# Designing a nanobody against a helical surface of ENPP4

Target, human ENPP4: LPPKLLLVSFDGFRADYLKNYEFPHLQNFIKEGVLVEHVKNVFITKTFPNHYSIVTGLYEESHGIVANSMYDAVTKKHFSDSNDKDPFWWNEAVPIWVTNQLQENRSSAAAMWPGTDVPIHDTISSYFMNYNSSVSFEERLNNITMWLNNSNPPVTFATLYWEEPDASGHKYGPEDKENMSRVLKKIDDLIGDLVQRLKMLGLWENLNVIITSDHGMTQCSQDRLINLDSCIDHSYYTLIDLSPVAAILPKINRTEVYNKLKNCSPHMNVYLKEDIPNRFYYQHNDRIQPIILVADEGWTIVLNESSQKLGDHGYDNSLPSMHPFLAAHGPAFHKGYKHSTINIVDIYPMMCHILGLKPHPNNGTFGHTKCLLVDQWCI

Starting nanobody (VHH): EVQLVESGGGVVQPGRSLRLSCAASGFTVSSNWMGWVRQAPGKGLEWIGDIYSGGSRFYNPSLKSLVTISRDDSTNTLYLQMNSLRAEDTAIYYCATGTDYYSYGFDYWGKGTLVTVSS

The two are predicted to dock like this:
């Protein structure tokens, strides 16, 4: 009878999609559970960093996954979404599935959640899928439910990741009502199938389910480009990441590179690493480059070329367009309760509480989420 | 009133194929999950597979290479295609549904249709 938790992420699901589109299946899920209308995510508002923040409760500077593209000058290692398997990158924190499966008579399962196909501290998820975006949601769900239902020791913590609506948000932009309506309708159908499958298998009554996301999406435009080549020659720096937060490794004196960039565009902030605003909690890691460029919302940093994206994310985490939502259902959660806001790092200590795990030191605040839980006083 | 009527059963030779139909009334086949279950003589119920409102399909692993579930929303009908039939596939085949969000398992069952696989 150990508590069980399934954590589901639909990548790029902007919080206000819930107000602007119809979700009959998700609304039924919420009606019988809880909703957090806005989750304030971590800066930068990118996929790998925010997924790792959910499962570690840490800011990016603390868990070490500071962007989707990273470079380590000492080891000469590169990280990208196609080159993410070296444990070196992930080992600065301990994700919840590692802590969970090291308990007696517990295992963890994962269907595509970032990092779950990597051995972190020499420990890989007990059951996992190697990442492959071509694997259908049905197959991911089948594997997760099979593992939840048939494993010894039992799977008590499971994760499920899906690439939409992020992929379509980039392609069409969040303001394309016709295309986004079709995409979001399909996602609601998948949520319906998830809930129905859990009910059919007899898992629904005793499984806690969190449906959340890593970030939102904002509209981009060919009219809002920042041409980096017009401001600085390529020879003066190595480009580690480009947009909307560019990571710049100077090849010459850093102050000289900074001075060439600081007046490049009124729609971009240029920071020396030590001058990055404290509210970002994005400074104290060697993987953060000496200069970063932060575009204003909806602006795209390019290298003398047009952008193909009509939507993007990665911007300042104070922007409502960057915020996802969180919904949850299960024996640990109230029924029909709505909460306005939590921080994405608060999810980790809440999950640890539900699973009876001792959290590692983290940046989350359990008090922010205790009103969601039936076993807590909400004062 | 929820009703489920199976048809298409009968006597077939081993190695042949058969398609069973389930006509639904009183609800829409795509409104929740539906499935097929069989009962061989003197045996318990054996789950064959399900189809969910969003179109996802899941099968008993021992049968998945032999069966396909589909539906036609315009005729409100659920189908079970069975291939390479064997004598052990002789059973009464039931169509079943959970009809709304609050259902667990199958709330309503048809009366079944007999399939006999015999040379």
């Amino acid at each position: 009878l150990p508590p069980k938790l399934l954590l589901v992420s639909f990548d790029g699901f902007r919080a206000d999609y819930l107000k602007n589109y119809e979700f009959p299946h998700l609304q039924n899920f919420i009606k019988e559970g809880v909703l957090v209308e806005h989750v304030k995510n971590v800066f930068i508002t990118k996929t790998f960093p925010n997924h790792y923040s959910i499962v570690t409760g840490l800011y990016e500077e603390s868990h070490g996954i500071v962007a989707n593209s990273m470079y380590d000058a000492v080891t000469k290692k590169h990280f990208s979404d196609s080159n993410d398997k070296d444990p070196f990158w992930w080992n600065e924190a301990v994700p919840i599935w590692v802590t969970n499966q090291l308990q007696e008579n517990r295992s963890s399962a994962a269907a595509m959640w970032p990092g779950t196909d990597v051995p972190i501290h020499d420990t890989i998820s007990s059951y996992f899928m190697n990442y492959n975006s071509s694997v259908s949601f049905e197959e991911r769900l089948n594997n997760i439910t099979m593992w939840l239902n048939n494993s010894n020791p039992p799977v008590t913590f499971a994760t499920l990741y899906w690439e939409e609506p992020d992929a379509s948000g980039h392609k069409y932009g969040p303001e394309d009502k016709e295309n986004m309506s079709r995409v979001l309708k399909k996602i609601d159908d998948l949520i319906g199938d998830l809930v129905q499958r859990l009910k059919m298998l007899g898992l629904w009554e005793n499984l806690n389910v969190i449906i959340t996301s890593d970030h939102g999406m904002t509209q981009c435009s060919q009219d809002r480009l920042i041409n980096l080549d017009s401001c600085i020659d390529h020879s003066y720096y190595t480009l580690i990441d480009l947009s909307p937060v560019a990571a710049i490794l100077p090849k010459i004196n850093r102050t000289e590179v900074y001075n060439k960039l600081k007046n490049c565009s009124p729609h971009m902030n240029v920071y020396l690493k030590e001058d990055i605003p404290n509210r970002f909690y994005y400074q104290h890691n060697d993987r953060i480059q000496p200069i970063i460029l932060v575009a204003d919302e909806g602006w795209t940093i390019v290298l003398n070329e047009s952008s193909q994206k009509l939507g993007d994310h990665g911007y300042d985490n104070s922007l409502p367009s960057m915020h996802p939502f969180l919904a949850a259902h299960g024996p640990a959660f109230h029924k029909g309760y709505k909460h306005s806001t939590i921080n994405i790092v608060d999810i980790y200590p809440m999950m640890c509480h539900i699973l009876g795990l001792k959290p590692h030191p983290n940046n989350g605040t359990f008090g922010h989420t205790k009103c969601l839980l039936v076993d807590q006083w909400c004062i | 009133e929820v009703q489920l009527v199976e048809s298409g059963g009968g006597v077939v030779q081993p190695g042949r194929s058969l398609r069973l139909s389930c006509a639904a009334s009183g609800f829409t086949v795509s409104s929740n999950w539906m499935g097929w279950v069989r009962q061989a003589p003197g045996k318990g119920l054996e789950w064959i597979g399900d189809i969910y409102s969003g179109g996802s399909r899941f099968y008993n692993p021992s049968l998945k290479s032999l069966v396909t579930i589909s539906r036609d929303d315009s005729t409100n009908t659920l189908y079970l295609q069975m291939n390479s039939l064997r004598a052990e596939d002789t059973a009464i085949y039931y169509c079943a549904t959970g009809t709304d969000y609050y259902s667990y398992g199958f709330d309503y069952w048809g009366k079944g249709t007999l399939v006999t696989v015999s040379s």

The site centred on a helix carrying target D193, Q196, R197, K199 and M200, with E138, L141 and N142 on one flank and H25 and N28 on the other. All structures and binding effects described here were computed, and none was measured.

Numbering is sequential along each chain and follows no antibody scheme. Swaps always name binder residues, and the partners they touch belong to the target. A script made each mutant from the parent, meaning the best design at that point.

## CDR3 and the CDR2 contact with target L141

The first mutant combined T99K, G105A and Y108I in CDR3. G105 had grazed target K199 and M200, while the other two had no lasting contact. In this variant, predicted binding was weaker than in the parent. None of the new residues engaged the target, and binder D50 lost its salt bridge to R197, suggesting an indirect effect on how the loops sat.

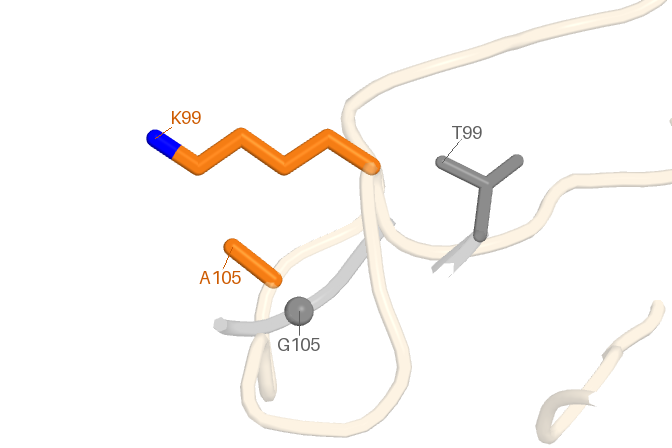
G105A and T99K, with the old binder laid onto the new pose; old side chains are gray, new ones orange and target residues blue, though none is near enough to appear here. Each close-up shows one of several predicted models, with close polar atoms joined by dashes; the text counts only contacts that most of the models share.

F58W enlarged a CDR2 ring that lay against target L141, N142 and R197. The predicted consequence was greatly weakened binding. No reliable bound arrangement emerged. Since this swap came alone, the spot probably could not accommodate the larger indole.

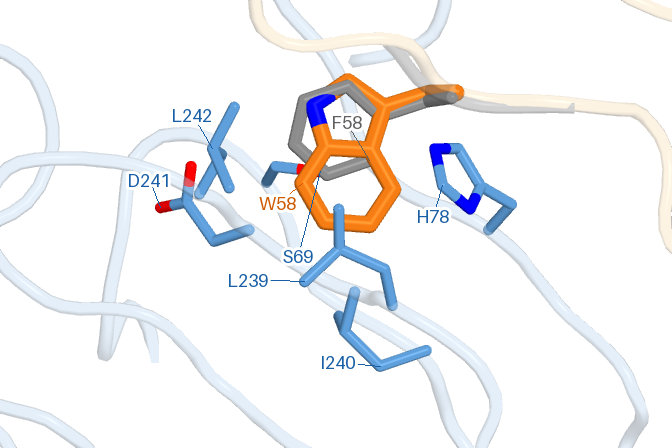
F58W, with the old binder laid onto the new pose, near target S69, H78 and L239 to L242.

T99K came next with Y101F, Y102E and Y104F. T99 had no steady partner, Y101 touched target N28, E32 and K199, Y102 hydrogen-bonded to E32, and Y104 met K199, W204 and E205. With these swaps, computed binding came out stronger, and the mutant became the parent. F101 rested on K199, E102 brushed E205, and F104 moved to M200 and G202, while K99 stayed out of contact. New backbone hydrogen bonds, from binder S53 to D193 and binder G105 to M200, suggested closer seating on the helix, but no single swap could be credited.

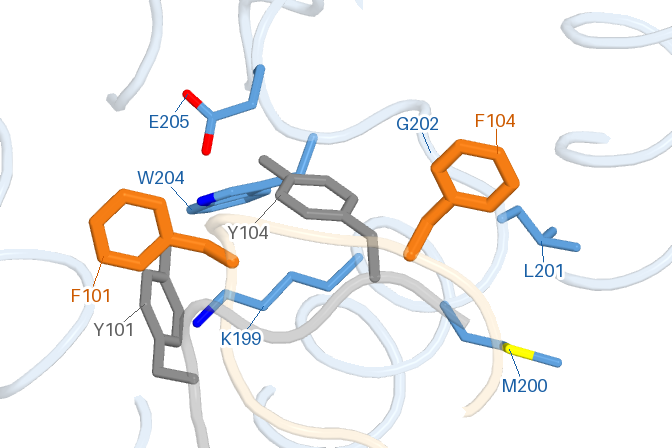
Y101F and Y104F, with the old binder laid onto the new pose, near target K199 to G202, W204 and E205.

## The loops around target Q196 and M200

N32W, W33T and F104Q were tried together. N32 had grazed target Q196, W33 had covered Q196, K199 and M200, and F104 had met M200 and G202. Relative to the parent, predicted affinity was slightly lowered. T33 hydrogen-bonded to Q196, but W32 found no partner and Q104 made only glancing contact. The new polar bond may not have repaid the lost aromatic packing.

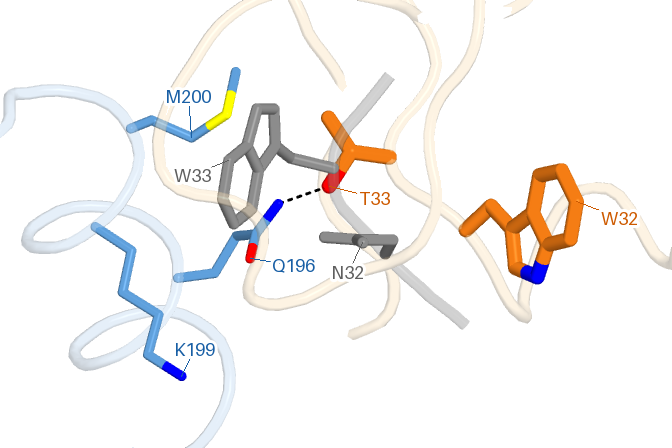
W33T and N32W beside target Q196, K199 and M200.

N32Y and F104R again changed the residues near target Q196 and against M200 and G202. In this variant, modelled binding was about as strong as in the parent, which was retained. Y32 only skimmed Q196, and R104 leaned on G202. Position 104 apparently did not require a ring.

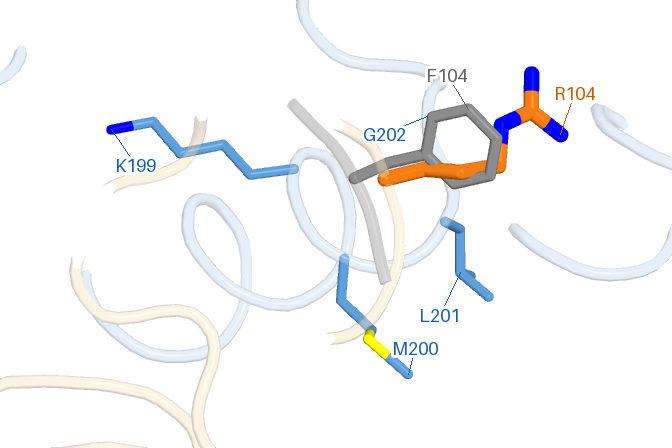
F104R beside target K199, M200, L201 and G202.

S53Y, F101Y and G105A replaced a serine hydrogen-bonded to target D193 and Q196, a ring on K199, and a glycine whose backbone bonded to M200. The predicted consequence was slightly strengthened binding, and all three were carried forward. The pose shifted: Y53 spread across H25, D189, G192 and Q196 while keeping the backbone bond to D193, Y101 met H25, and A105 lost contact. The broad packing of Y53 may have offset losses elsewhere, including binder W33 leaving K199 and M200 and binder D50 losing its salt bridge to R197.

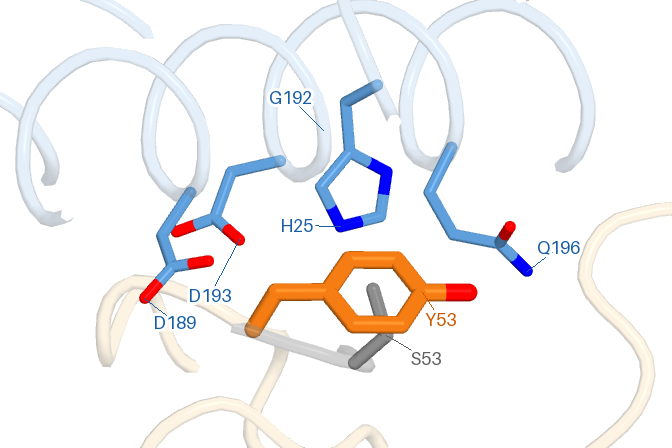
S53Y among target H25, D189, G192, D193 and Q196.

## CDR2 along target D193 and R197

W33N, G54Y and F58W followed. W33 now only brushed target Q196, the G54 backbone bonded to K186 and D193, and F58 sat on L141, N142 and R197. With these swaps, computed binding came out far weaker than for the parent. The binder could not be placed with confidence. F58W had done the same alone, so the other two swaps could not be judged.

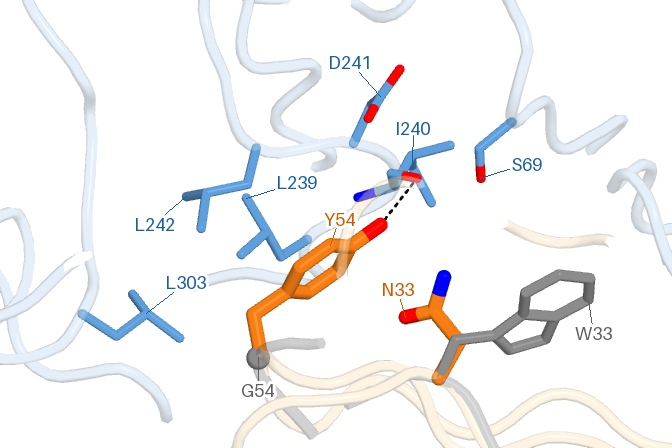
G54Y and W33N, with the old binder laid onto the new pose, near target S69, L239 to L242 and L303.

Y52S, Y53S and F58E exchanged three rings for polar side chains. Y52 had lain on target D193, Q196 and R197, Y53 had stretched from H25 to Q196, and F58 had covered L141, N142 and R197. Relative to the parent, predicted affinity was sharply lowered. No dependable pose remained, plausibly because these rings supplied much of the buried surface.

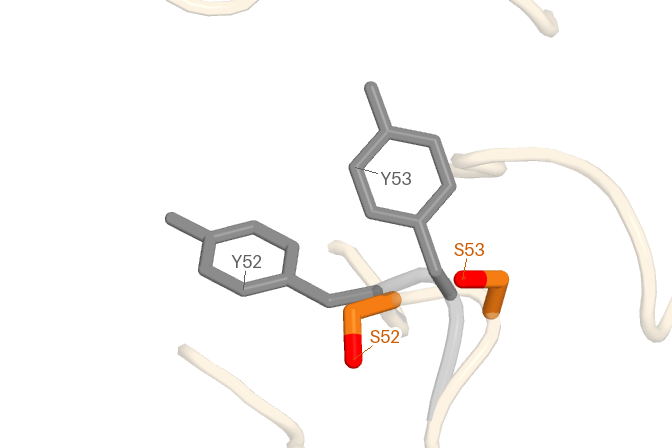
Y53S and Y52S, with the old binder laid onto the new pose and no target residue close enough to draw.

## CDR3 at target K199 and the CDR2 turn

T97K, F104I and Y108I changed three CDR3 residues, of which only F104 had a steady contact, with target K199. In this variant, predicted binding was stronger, making it the new parent. I104 fitted against both K199 and M200, binder W33 settled back on Q196 and M200, and Y53 gained a hydrogen bond to Q196. A compact, branched side chain may suit the methionine and the lysine's hydrocarbon stem, though K97 and I108 could have contributed without touching the target.

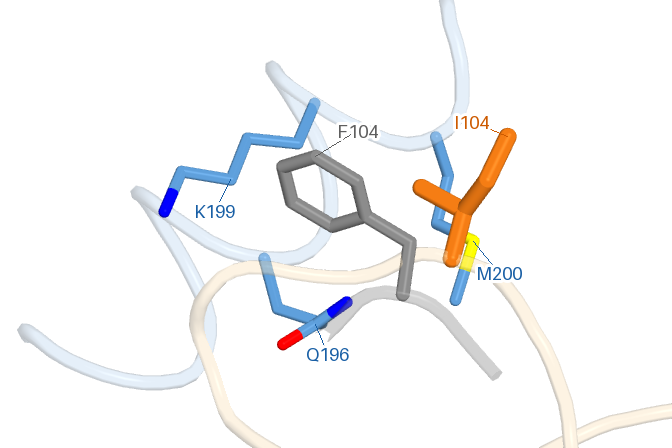
F104I beside target Q196, K199 and M200.

G55Y and Y101L replaced a glycine whose backbone bonded to target D193 and a tyrosine hydrogen-bonded to N28 and, through its backbone, K199. The predicted consequence was roughly preserved binding, and the parent stayed. Y55 merely skimmed E138, K186 and D193. L101 rested on H25 and kept the backbone bond, while binder E102 picked up a hydrogen bond to N28, perhaps compensating for the tyrosine.

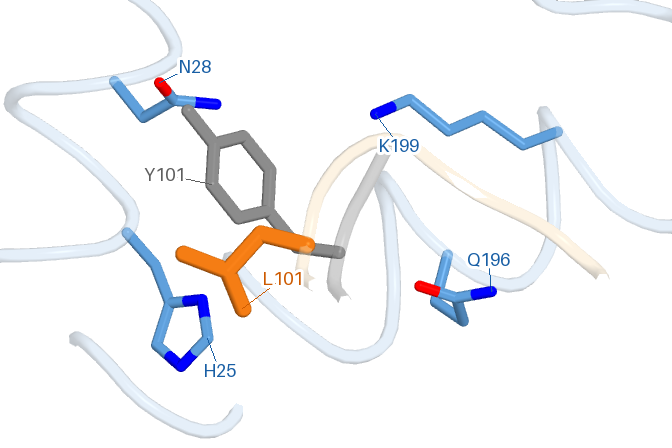
Y101L among target H25, N28, Q196 and K199.

G35S was paired with S103D. G35 had no steady partner, and the S103 backbone hydrogen-bonded to target Q196. With these swaps, computed binding came out far weaker than for the parent. There was no trustworthy pose to explain this, although burying a carboxylate against the helix could be costly.

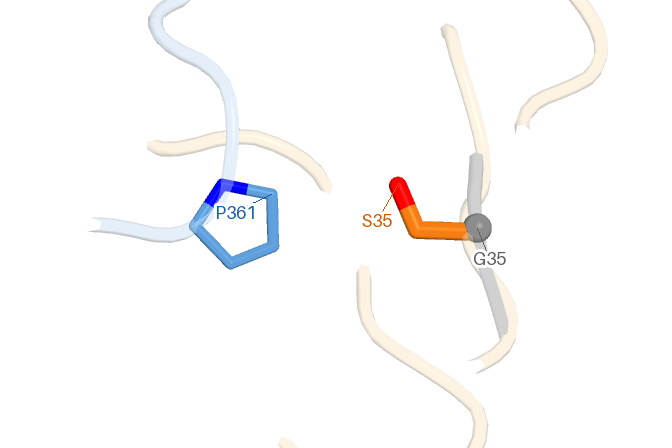
G35S, with the old binder laid onto the new pose, near target P361.

G54Y and F58D altered the glycine bonded to target D193 and the ring on L141, N142 and R197. Relative to the parent, predicted affinity was greatly lowered. No convincing complex formed. Aspartate probably could not replace the ring's packing, even with an arginine nearby, and Y54 may also have strained the turn.

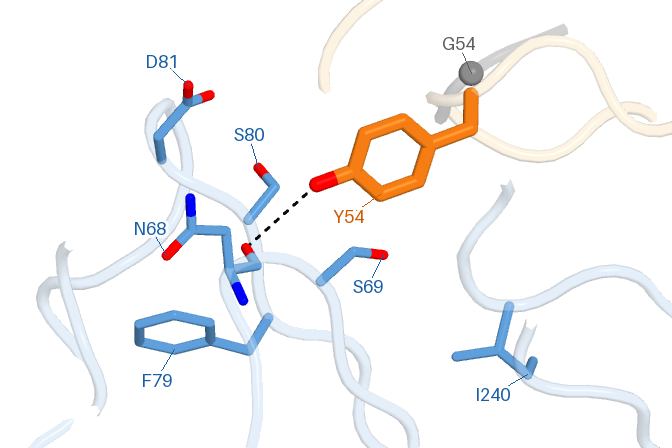
G54Y, with the old binder laid onto the new pose, near target N68, S69, F79 to D81 and I240.

G35S was then combined with S103Y, again changing a non-contacting glycine and the serine bonded to target Q196. In this variant, modelled binding was weaker than in the parent. Y103 reached K199, W204 and E205 and hydrogen-bonded to the last, but binder Y53 lost Q196 and I104 lost K199. The large ring seemed to gain its contacts at the expense of the central ones.

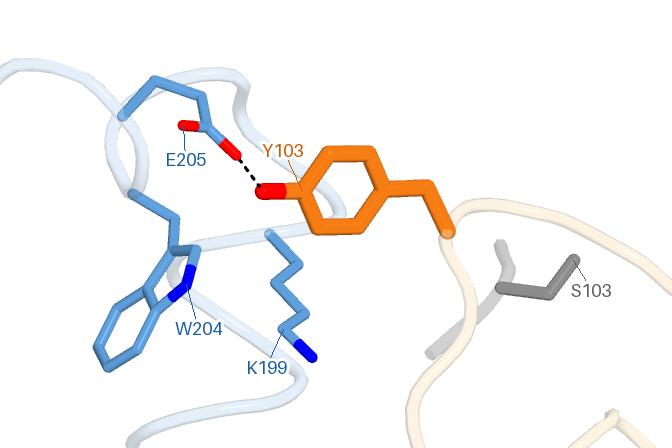
S103Y beside target K199, W204 and E205.

## The edge at target E138

G35S and R57K changed the same non-contacting glycine and an arginine that held target E138 through packing, a salt bridge and a backbone hydrogen bond. The predicted consequence was strengthened binding, and this mutant became the parent. K57 kept the bridge and the backbone bond, S35 had no steady partner, and binder G55 lost its bond to D193. These contacts did not explain the gain. The result did suggest that the position 103 swaps had caused the earlier losses seen with G35S.

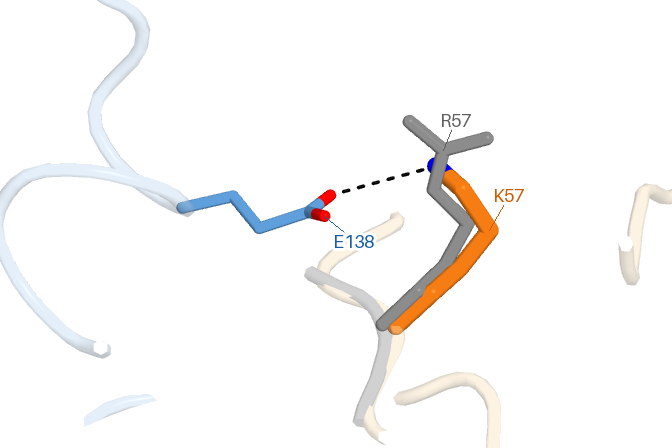
R57K beside target E138.

G55R and K57R replaced a glycine that grazed target E138 and D193 and the lysine bridged to E138. With them, computed binding came out weaker than for the parent. R57 kept the bridge, R55 added no firm contact, and binder Y53 let go of Q196. Extra positive charge near these acidic residues was apparently not enough to help.

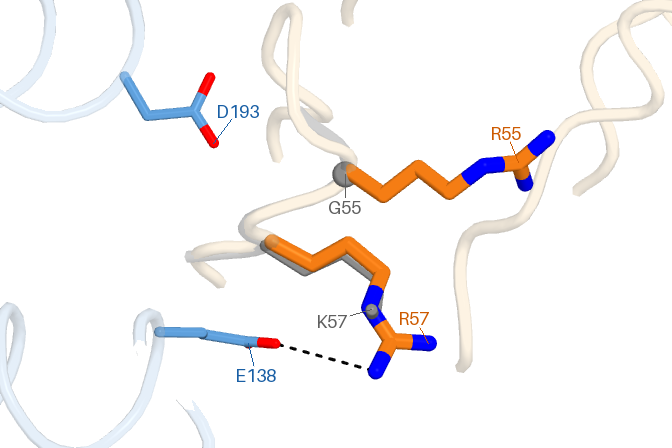
K57R and G55R beside target E138 and D193.

K57R and I104L were conservative swaps at the bridge to target E138 and the contact with K199 and M200. Relative to the parent, predicted affinity was probably lowered. Both new residues kept those partners, but binder E102 no longer lay against K199 and S103 lost its backbone bond to Q196. Leucine's different branching may have nudged CDR3.

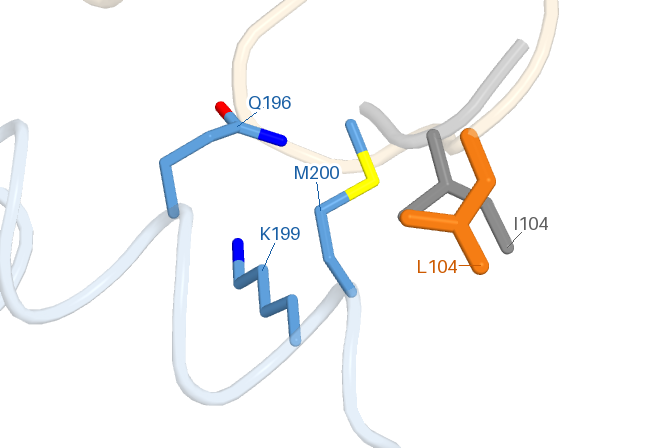
I104L beside target Q196, K199 and M200.

S31Y and K57R changed a CDR1 serine with no lasting contact and the lysine paired with target E138. In this variant, predicted binding was weaker than in the parent. Y31 scarcely reached K185 and R57 held E138, while binder Y53 lost Q196 and Y101 lost H25. Those more distant losses may account for the decline.

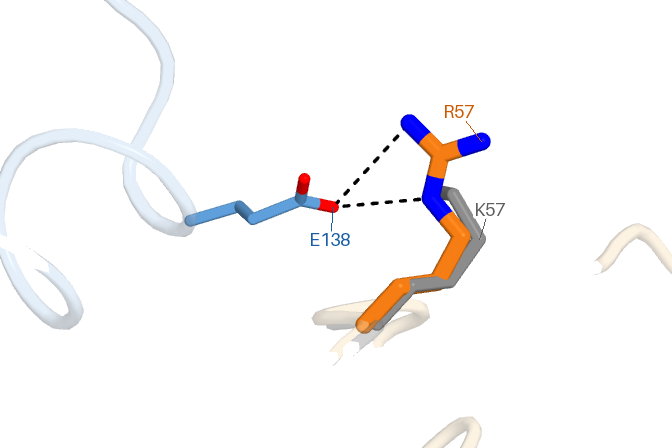
K57R beside target E138.

D50V and K57R replaced an aspartate that by now only grazed target M200 and, again, the lysine on E138. The predicted consequence was slightly weakened binding relative to the parent. V50 had no steady partner, R57 kept the bridge, and binder Y53, Y101 and E102 each lost packing. Every mutant restoring R57 tended downward, hinting that lysine fitted better, although that swap was never tested alone.

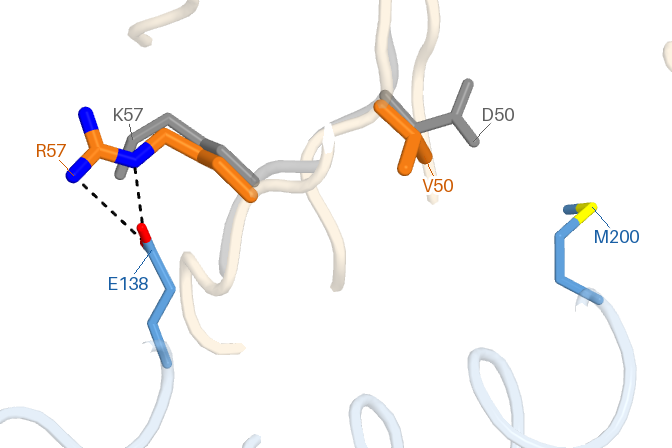
K57R and D50V beside target E138 and M200.

## The whole interface

The best design was the mutant that added G35S and R57K: EVQLVESGGGVVQPGRSLRLSCAASGFTVSSNWMSWVRQAPGKGLEWIGDIYYGGSKFYNPSLKSLVTISRDDSTNTLYLQMNSLRAEDTAIYYCAKGKDYESIAFDIWGKGTLVTVSS

It differed from the start by G35S, S53Y, R57K, T97K, T99K, Y102E, Y104I, G105A and Y108I. Its predicted binding was far better than the starting nanobody's, and its interface was modelled with moderate confidence.

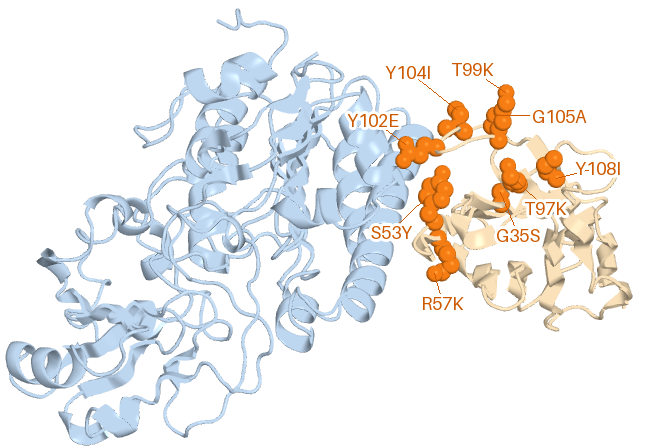
The final complex, with the target pale blue, the binder pale orange and side chains that differ from the start as orange spheres.

The predictions favored an aromatic CDR2: binder Y52 on target D193, Q196 and R197, Y53 across H25, D189, G192 and Q196, and F58 on L141, N142 and R197. Between the rings, small binder residues G54 and S56 hydrogen-bonded to D193, and positively charged K57 paired with E138.

Further along the helix, they favored hydrophobic cover for target M200 from binder W33 and I104. Binder E102 formed a salt bridge with K199, and small, neutral S103 offered its backbone to Q196. Binder Y101 lay on P24 and H25, though its position seemed to tolerate other sizeable hydrophobic side chains.

The clearest thing to avoid was replacing binder F58, since every mutant that did so lost a reliable pose. With less certainty, because the swaps came in groups, the predictions also disfavored stripping the CDR2 tyrosines, putting aspartate or tyrosine at position 103, and changes that pulled binder Y53 away from target Q196.